Mutating an antibody Fv against a bacterial dehydratase

The target is 4a-hydroxytetrahydrobiopterin dehydratase from Piscirickettsiaceae, and the binder is an antibody Fv. Every structure and binding effect described here is computed, and none is measured.

Target sequence: MSPKWKQRDKAGTLEARYEFASFDVLREFLDEVAEVAETVGHHPNLSFGREHVSVIIYAHEQSGLSDIDFALAQGIDGALLKVTQETAE

Starting design: VH: QVQLVQSGAEVKETGESLNISCKVSGNSFSKYIYSWVRQMPGNGLEWMGRIDLRFPLKNYRPSFQGHVTISADKSTSTAYLQWRSLKASDTAMYYCARDIYGRRRRGILEKYEMIWGQGTMVTVSS VL: EIVMTQSPLTLPVTPGAPASISCRSSQSSLLYDDDSNLDWYLQKPGQSPQLLIYLASNRYSGVPDRFSGSGSGTDFTLKISRVEAEDVGVYYCMQDGFTNDFGQGTRLEIK

A model of the two together, with the target as the first chain:
Amino acid sequence: MSPKWKQRDKAGTLEARYEFASFDVLREFLDEVAEVAETVGHHPNLSFGREHVSVIIYAHEQSGLSDIDFALAQGIDGALLKVTQETAE
Amino acid sequence: QVQLVQSGAEVKETGESLNISCKVSGNSFSKYIYSWVRQMPGNGLEWMGRIDLRFPLKNYRPSFQGHVTISADKSTSTAYLQWRSLKASDTAMYYCARDIYGRRRRGILEKYEMIWGQGTMVTVSS
Amino acid sequence: EIVMTQSPLTLPVTPGAPASISCRSSQSSLLYDDDSNLDWYLQKPGQSPQLLIYLASNRYSGVPDRFSGSGSGTDFTLKISRVEAEDVGVYYCMQDGFTNDFGQGTRLEIK
Repeated sequence: MSPKWKQRDKAGTLEARYEFASFDVLREFLDEVAEVAETVGHHPNLSFGREHVSVIIYAHEQSGLSDIDFALAQGIDGALLKVTQETAE
Repeated sequence: QVQLVQSGAEVKETGESLNISCKVSGNSFSKYIYSWVRQMPGNGLEWMGRIDLRFPLKNYRPSFQGHVTISADKSTSTAYLQWRSLKASDTAMYYCARDIYGRRRRGILEKYEMIWGQGTMVTVSS
Repeated sequence: EIVMTQSPLTLPVTPGAPASISCRSSQSSLLYDDDSNLDWYLQKPGQSPQLLIYLASNRYSGVPDRFSGSGSGTDFTLKISRVEAEDVGVYYCMQDGFTNDFGQGTRLEIK
């Protein structure tokens, strides 16, 4: 899980924000995230503007964050890498 | 065969609310992106906004932000365009359409069948 | 938002003659390499719009060979090699982006 993620154990969330040089790249990212979510079996809560995407992963289980939530976060980080060679940390 | 069937024509007064619908018949509803397009009488096409049901996500043309709400109900495979308070300038034909682009990456292009609804005429009088 | 400017706004054409419609965008929108996020639509009288060309130059399924698209960056052209009566209607370019921005339309008429 990349350093972009903030883990909030009390809220049971993983939260991240991604910046993009253009909307075309942002849209590719959203397309990849959709596929990651299907593969993992867990979906993020997203919002976006012209050059950013904000992500909230709510704990899949009522007991709190678990492996599926972290797998989703890792998959979303992988989606970023697929649509860009490099994203500034 | 997939079809987008819109709700019937509406005659309303300014200040009234309105909800028009776009029912998708056929297969999958929740894997696609749907747009709403306005055409005022005698005028061209004007994109209003979209909803991406894979999440969902939505965004609007700024001039419509706050005036209309785009939504969907996956259980009925229906997209909606809603007004809380109609204006006379809302008199227009409204189309729903399924966006044709799916996954787009360098060397990879997913393209879906282009489908438009038949249109819903909305007339708003004072 | 991107302003899409079409020229001409009205295009009277003799049956069988060629037609050409220009579309200029206020800002370039490129999908990787040299592809462009520009689509062409036709709205025939009394009908919903229909897609003709996607990504500047790709003909949509079922669209006759007489329709072709070209251009990149900010300048795009739709050509009809031989206009037929069924081609009457209003043609729109649209740039697909954060907002989808249509041109003002070109009305093709048979004279």

H: and L: mark the binder's heavy and light chains, each numbered sequentially, and residues without a prefix belong to the target.

The starting design sits across a helix and a neighboring strand. In CDR-H2, H:Phe55 and H:Leu57 cover a hydrophobic patch formed by Leu30, Ala34, Leu46 and Phe48, while H:Arg54 pairs with Asp31. The arginines of CDR-H3 face the largely acidic helix. The light chain meets Asp24, Arg27 and Glu28, and L:Phe98 rests against Phe23 and the end of the strand. Each variant is made from the working design, the best so far, and compared with it.

1. L:N37Y replaces a CDR-L1 asparagine that hydrogen-bonds to Asp24. Computed against the working design, the change is negative for binding and is dropped. The tyrosine only grazes Asp24, probably because its long ring cannot put a donor where the short amide did.

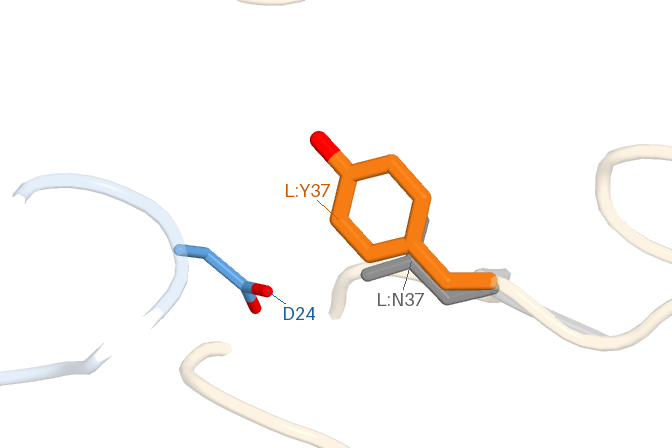
L:N37Y beside Asp24, with the old side chain in gray, the new one in orange and the target in blue. Dashes in these pictures mark polar contacts in a single prediction; the discussion ignores those that don't recur across predictions.

2. H:F55L, H:N59D and H:R103Q come together. H:Phe55 lies on Leu30, Ala34 and Leu46, H:Asn59 touches Phe48, and H:Arg103 forms salt bridges with Glu32 and Glu35. The variant is predicted to be strongly affinity-lowering and is discarded. No reliable pose emerges. Reduced hydrophobic cover, a charge beside Phe48 and lost ion pairs could each contribute.

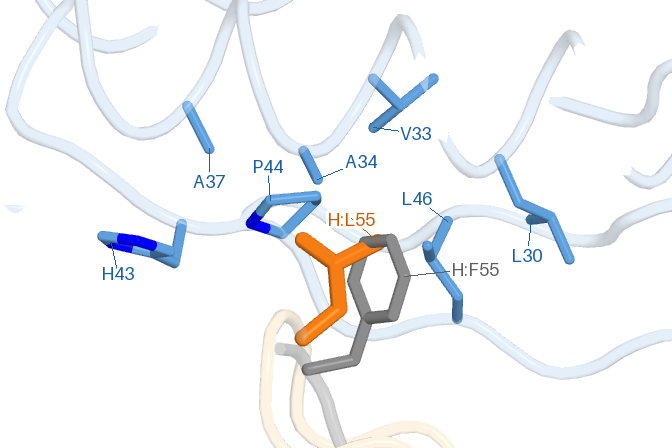
H:F55L with Leu30, Val33, Ala34, Pro44 and Leu46 among the surrounding target residues.

3. H:L57A trims a CDR-H2 leucine that contacts Leu30, Leu46 and Phe48. It strengthens predicted binding and enters the working design. The alanine keeps Leu46 and Phe48 but no longer reaches Leu30, and L:Asn37 loses its bond to Asp24. Fewer contacts do not explain a gain, but a smaller side chain may let the loop settle more comfortably against the strand.

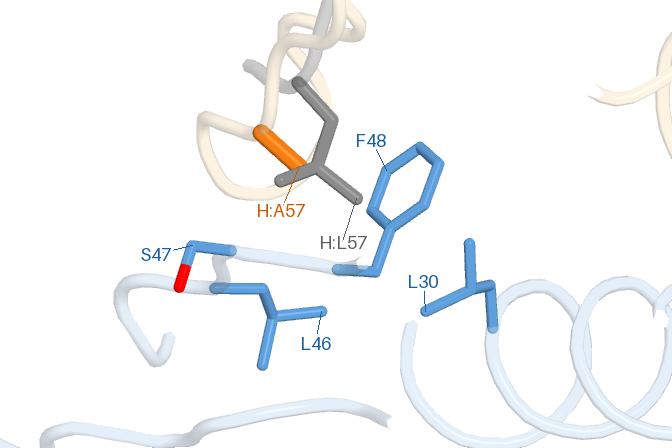
H:L57A with Leu30, Leu46, Ser47 and Phe48.

4. L:D33L changes a CDR-L1 aspartate that makes a backbone hydrogen bond to Asp24. With this mutation, computed affinity roughly holds, and the working design stays as it is. The leucine makes only marginal contact with Asp24. Perhaps the bond matters little, or removing one of two neighboring acids offsets its loss.

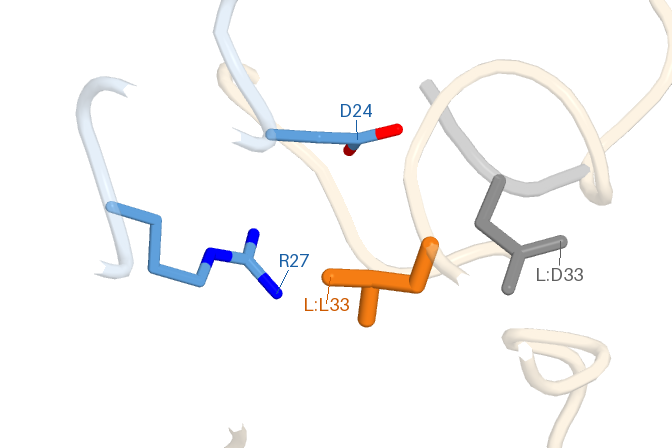
L:D33L near Asp24 and Arg27.

5. H:R54E, H:R104P and L:T99I are combined. H:Arg54 pairs with Asp31 and touches Ala34, H:Arg104 makes a backbone hydrogen bond to Asp31 while lying near Arg27, and L:Thr99 brushes Arg50. Due to these mutations, the modelled interaction is severely undermined, and none is kept. The variant has no dependable pose. Glutamate would face the like charge of Asp31, and proline has no backbone NH to donate, so there is more than one plausible cause.

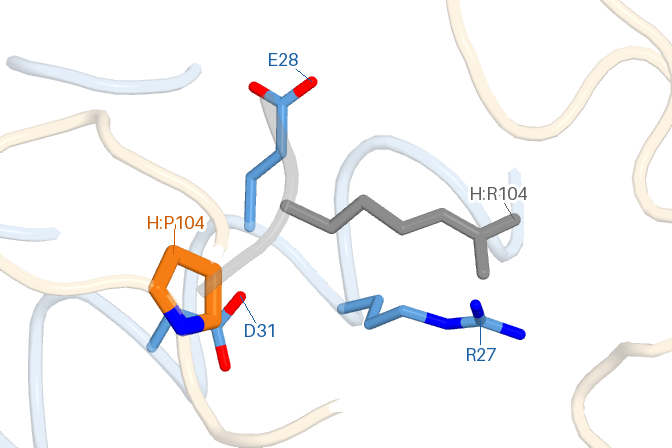
H:R104P with Arg27, Glu28 and Asp31, the variant overlaid on the working design's pose.

6. H:R54A, H:N59D and L:D96E alter the arginine paired with Asp31, the asparagine on Phe48 and a CDR-L3 aspartate that forms a salt bridge with Arg27. Computed against the working design, the set is strongly negative for binding and is rejected. No convincing pose is found. Alanine cannot pair with Asp31, and even the conservative glutamate might misplace its charge, but the effects cannot be separated.

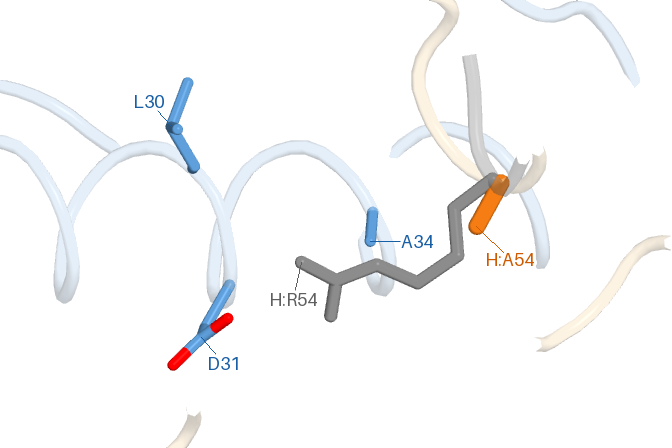
H:R54A with Leu30, Asp31 and Ala34, the variant overlaid on the working design's pose.

7. L:Y32D replaces a tyrosine that contacted Glu28 at the start but only skims Asp24 in the working design. The variant is predicted to be about affinity-preserving and is not adopted. Aspartate skims Asp24 too. Exchanging a ring for a small acid to so little effect suggests that this side chain carries little of the interface.

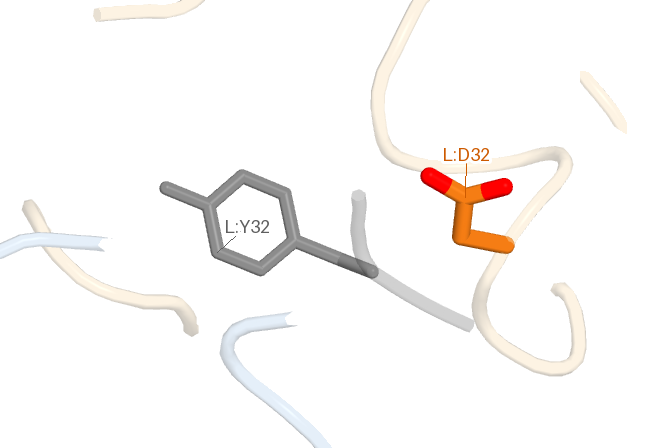
L:Y32D, with the working design overlaid on the variant's pose and no target residue near enough to draw.

8. H:P56V, L:Y32F and L:F98E are made at once. H:Pro56 shares a backbone hydrogen bond with Leu46, L:Tyr32 is at the rim near Asp24, and L:Phe98 lies against Phe23, Phe48, Gly49 and Arg50. Together they greatly weaken predicted binding and are set aside. The variant cannot be placed with confidence. Valine may loosen a loop that proline shapes, and glutamate would bring a charge into an aromatic cluster.

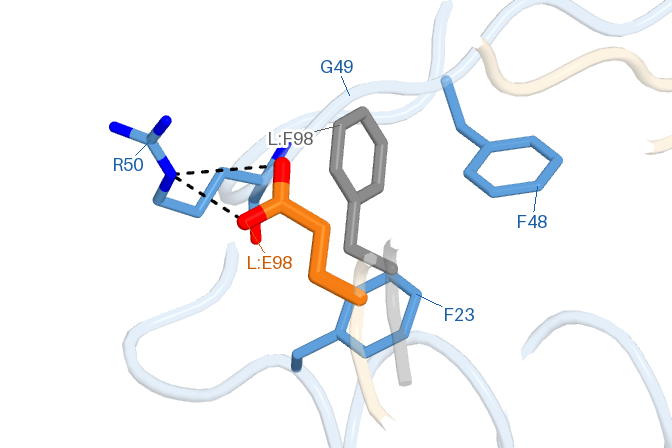
L:F98E with Phe23, Phe48, Gly49 and Arg50.

9. H:F55H, H:R103G and L:Y32F form one variant. H:Phe55 now covers Leu30, Val33, Ala34, Pro44 and Leu46, H:Arg103 touches Asp31 and pairs with Glu35, and L:Tyr32 brushes Asp24. As a result of these mutations, predicted affinity falls sharply, and the working design stands. No trustworthy pose results. A polar histidine may suit the hydrophobic patch poorly, and glycine both gives up an ion pair and makes CDR-H3 more flexible.

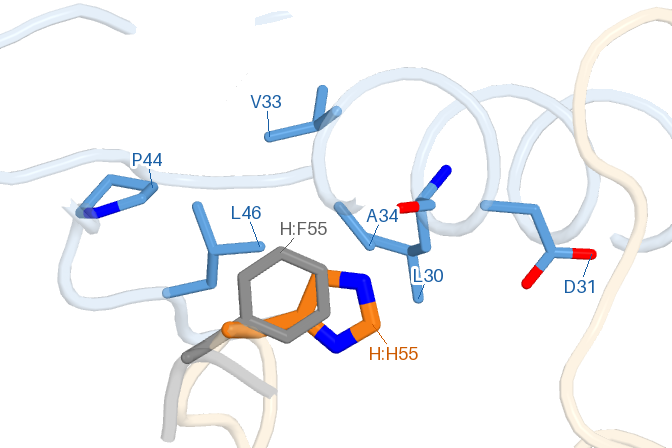
H:F55H with Leu30, Asp31, Val33, Ala34, Pro44 and Leu46, the variant overlaid on the working design's pose.

10. H:R54H, on its own, replaces the arginine that pairs with Asp31 and rests on Ala34. The modelled interaction is badly undermined, so the arginine stays. The variant yields no reliable pose. Histidine is shorter and mostly uncharged at neutral pH, so it probably cannot sustain the salt bridge. Losing this arginine might also be enough to account for variants 5 and 6.

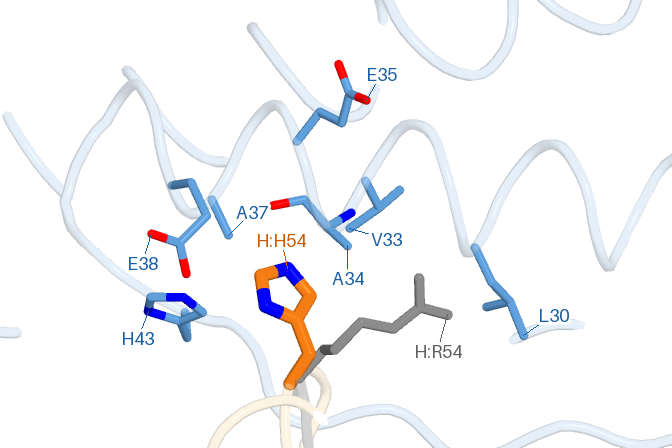
H:R54H with nearby residues including Leu30, Ala34, Glu35 and Glu38, the variant overlaid on the working design's pose.

11. H:F55Y, H:N59R and L:L31T change the phenylalanine on the hydrophobic patch, the asparagine on Phe48 and a leucine that grazes Asp24. Computed against the working design, they are strongly negative for binding and are dropped. The Fv takes a different pose. H:Tyr55 hydrogen-bonds to Glu32 and lies on Glu35, Val36 and Ala79, H:Arg59 reaches Thr39 and the Glu38 backbone, and L:Thr31 has no stable contact. These contacts apparently fail to make up for leaving the original patch.

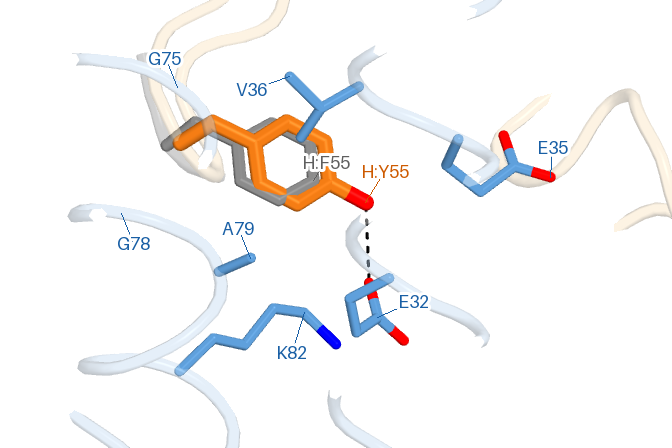
H:F55Y with nearby residues including Glu32, Glu35, Val36 and Ala79, the working design overlaid on the variant's pose.

12. H:F55Y is joined by H:K58W and H:G102R. Whereas H:Phe55 fills the patch, H:Lys58 only brushes Leu46 and Phe48, and H:Gly102 lightly touches Asp31. The variant is predicted to be strongly affinity-lowering and is not kept. H:Tyr55 retains the packing and adds a hydrogen bond to the Leu30 backbone, and L:Tyr32 gains contacts with Asp24, Glu28 and Asp31. H:Trp58 just grazes Phe48, and H:Arg102 finds no steady partner. The contacts do not explain the loss, though burying a hydroxyl or replacing a loop glycine could carry a cost.

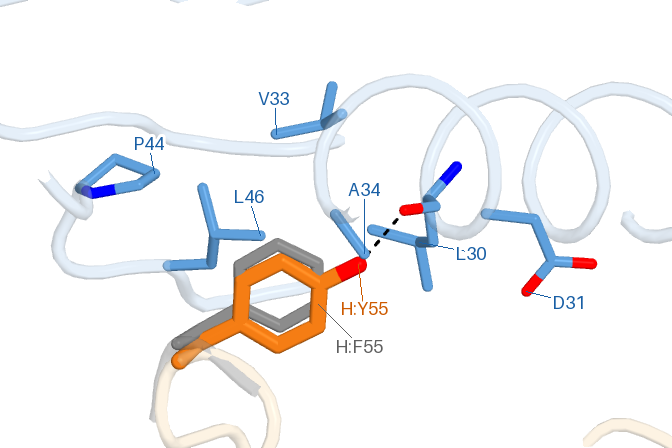
H:F55Y with Leu30, Asp31, Val33, Ala34, Pro44 and Leu46.

13. H:A57M, L:D33R and L:T99D replace the alanine on Leu46 and Phe48, the aspartate with a backbone bond to Asp24 and the threonine that brushes Arg50. They greatly weaken predicted binding and are discarded. H:Met57 reaches Leu30 and L:Asp99 forms a salt bridge with Arg50, but the pose shifts, L:Arg33 holds no stable contact, and H:Phe55 loses Pro44. Crowding at H:57 would agree with variant 3, although methionine is not tested alone.

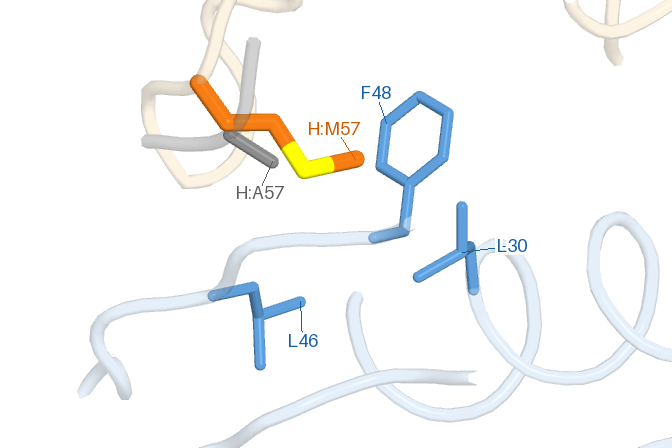
H:A57M with Leu30, Leu46 and Phe48.

14. H:K58Y replaces the CDR-H2 lysine that lightly touches Leu46 and Phe48. As a result, predicted affinity increases, and the mutation joins the working design. H:Tyr58 makes backbone-to-backbone hydrogen bonds with Leu46 and Phe48, and H:Asn59 gains a bond to the Phe48 backbone, while L:Phe98 loses contact with Phe48. Tyrosine may favor an extended conformation that pairs with the target strand. Tryptophan makes no such bonds in variant 12, so an aromatic ring does not guarantee them.

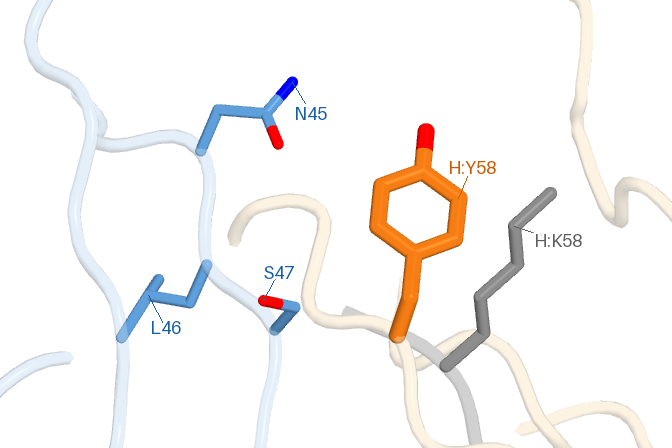
H:K58Y beside Asn45, Leu46 and Ser47.

15. H:R104L, H:R105I and L:G97L are introduced together. H:Arg104 makes a backbone bond to Asp31 but presses against the like-charged Arg27. H:Arg105 pairs with Glu28, Glu32 and Glu86 while lying near Lys82, and L:Gly97 grazes Phe23 and Arg27. Due to these mutations, the modelled interaction is reinforced, and all three are carried forward. H:Leu104 packs against Arg27, Leu30 and Phe48, with backbone hydrogen bonds to Arg27 and Asp31. H:Ile105 rests on Arg27 and Glu28 and makes a backbone bond to Asp31. L:Leu97 and L:Asp96 gain backbone bonds to Arg27, while L:Phe98 loses Gly49. Less repulsion and better packing plausibly outweigh the lost salt bridges, but no single mutation can be credited.

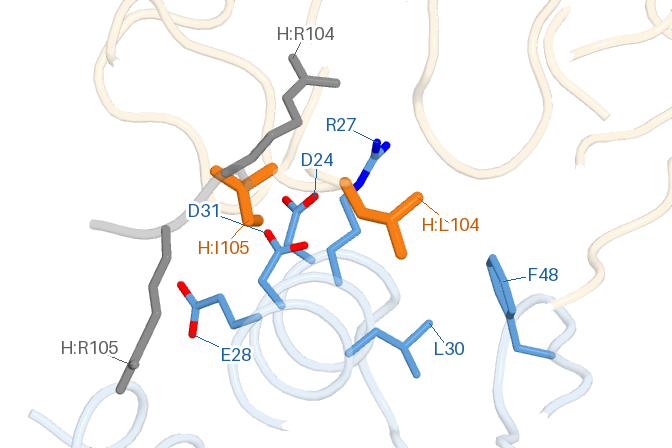
H:R104L and H:R105I with Asp24, Arg27, Glu28, Leu30, Asp31 and Phe48, the earlier binder overlaid on the variant's pose.

The best design overall is variant 15, carrying H:L57A, H:K58Y, H:R104L, H:R105I and L:G97L. It is predicted to bind far better than the starting design, with a confidently modelled interface.

Final design: VH: QVQLVQSGAEVKETGESLNISCKVSGNSFSKYIYSWVRQMPGNGLEWMGRIDLRFPAYNYRPSFQGHVTISADKSTSTAYLQWRSLKASDTAMYYCARDIYGRLIRGILEKYEMIWGQGTMVTVSS VL: EIVMTQSPLTLPVTPGAPASISCRSSQSSLLYDDDSNLDWYLQKPGQSPQLLIYLASNRYSGVPDRFSGSGSGTDFTLKISRVEAEDVGVYYCMQDLFTNDFGQGTRLEIK

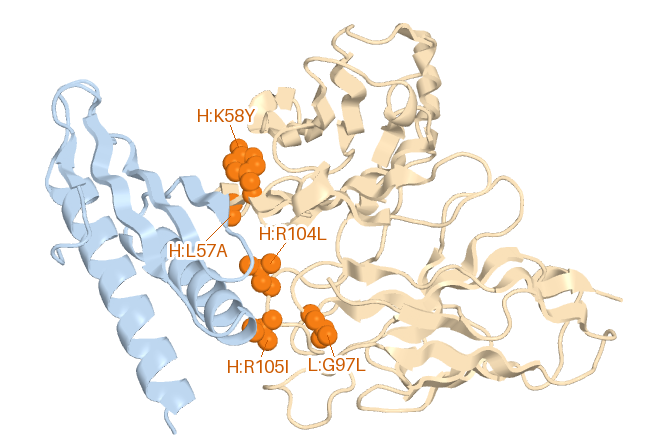
The whole final complex, with the target in pale blue, the binder in pale orange and the side chains that differ from the start as orange spheres.

Against this target, the predictions favor hydrophobic cover between the helix and the strand, held in place by hydrogen bonds and selected ion pairs. CDR-H2 carries much of it: arginine at H:54 for Asp31, phenylalanine at H:55 for the patch around Leu30, a small side chain at H:57, and tyrosine at H:58, whose backbone joins that of H:Pro56 in pairing with the strand. Around Arg27, they favor aliphatic residues at H:104, H:105 and L:97, taken as a set. L:Asp96 pairs with Arg27 and L:Phe98 rests on Phe23, though neither is tested alone. L:32 and L:33 appear more tolerant.

The predictions argue most directly against replacing H:Arg54, restoring leucine at H:57 or putting tyrosine at L:37. Every variant that alters H:Phe55 or H:Asn59 also fares much worse, always alongside other mutations. Positive charge close to Arg27 looks best avoided, and an added salt bridge is no assurance of better predicted binding if the pose moves.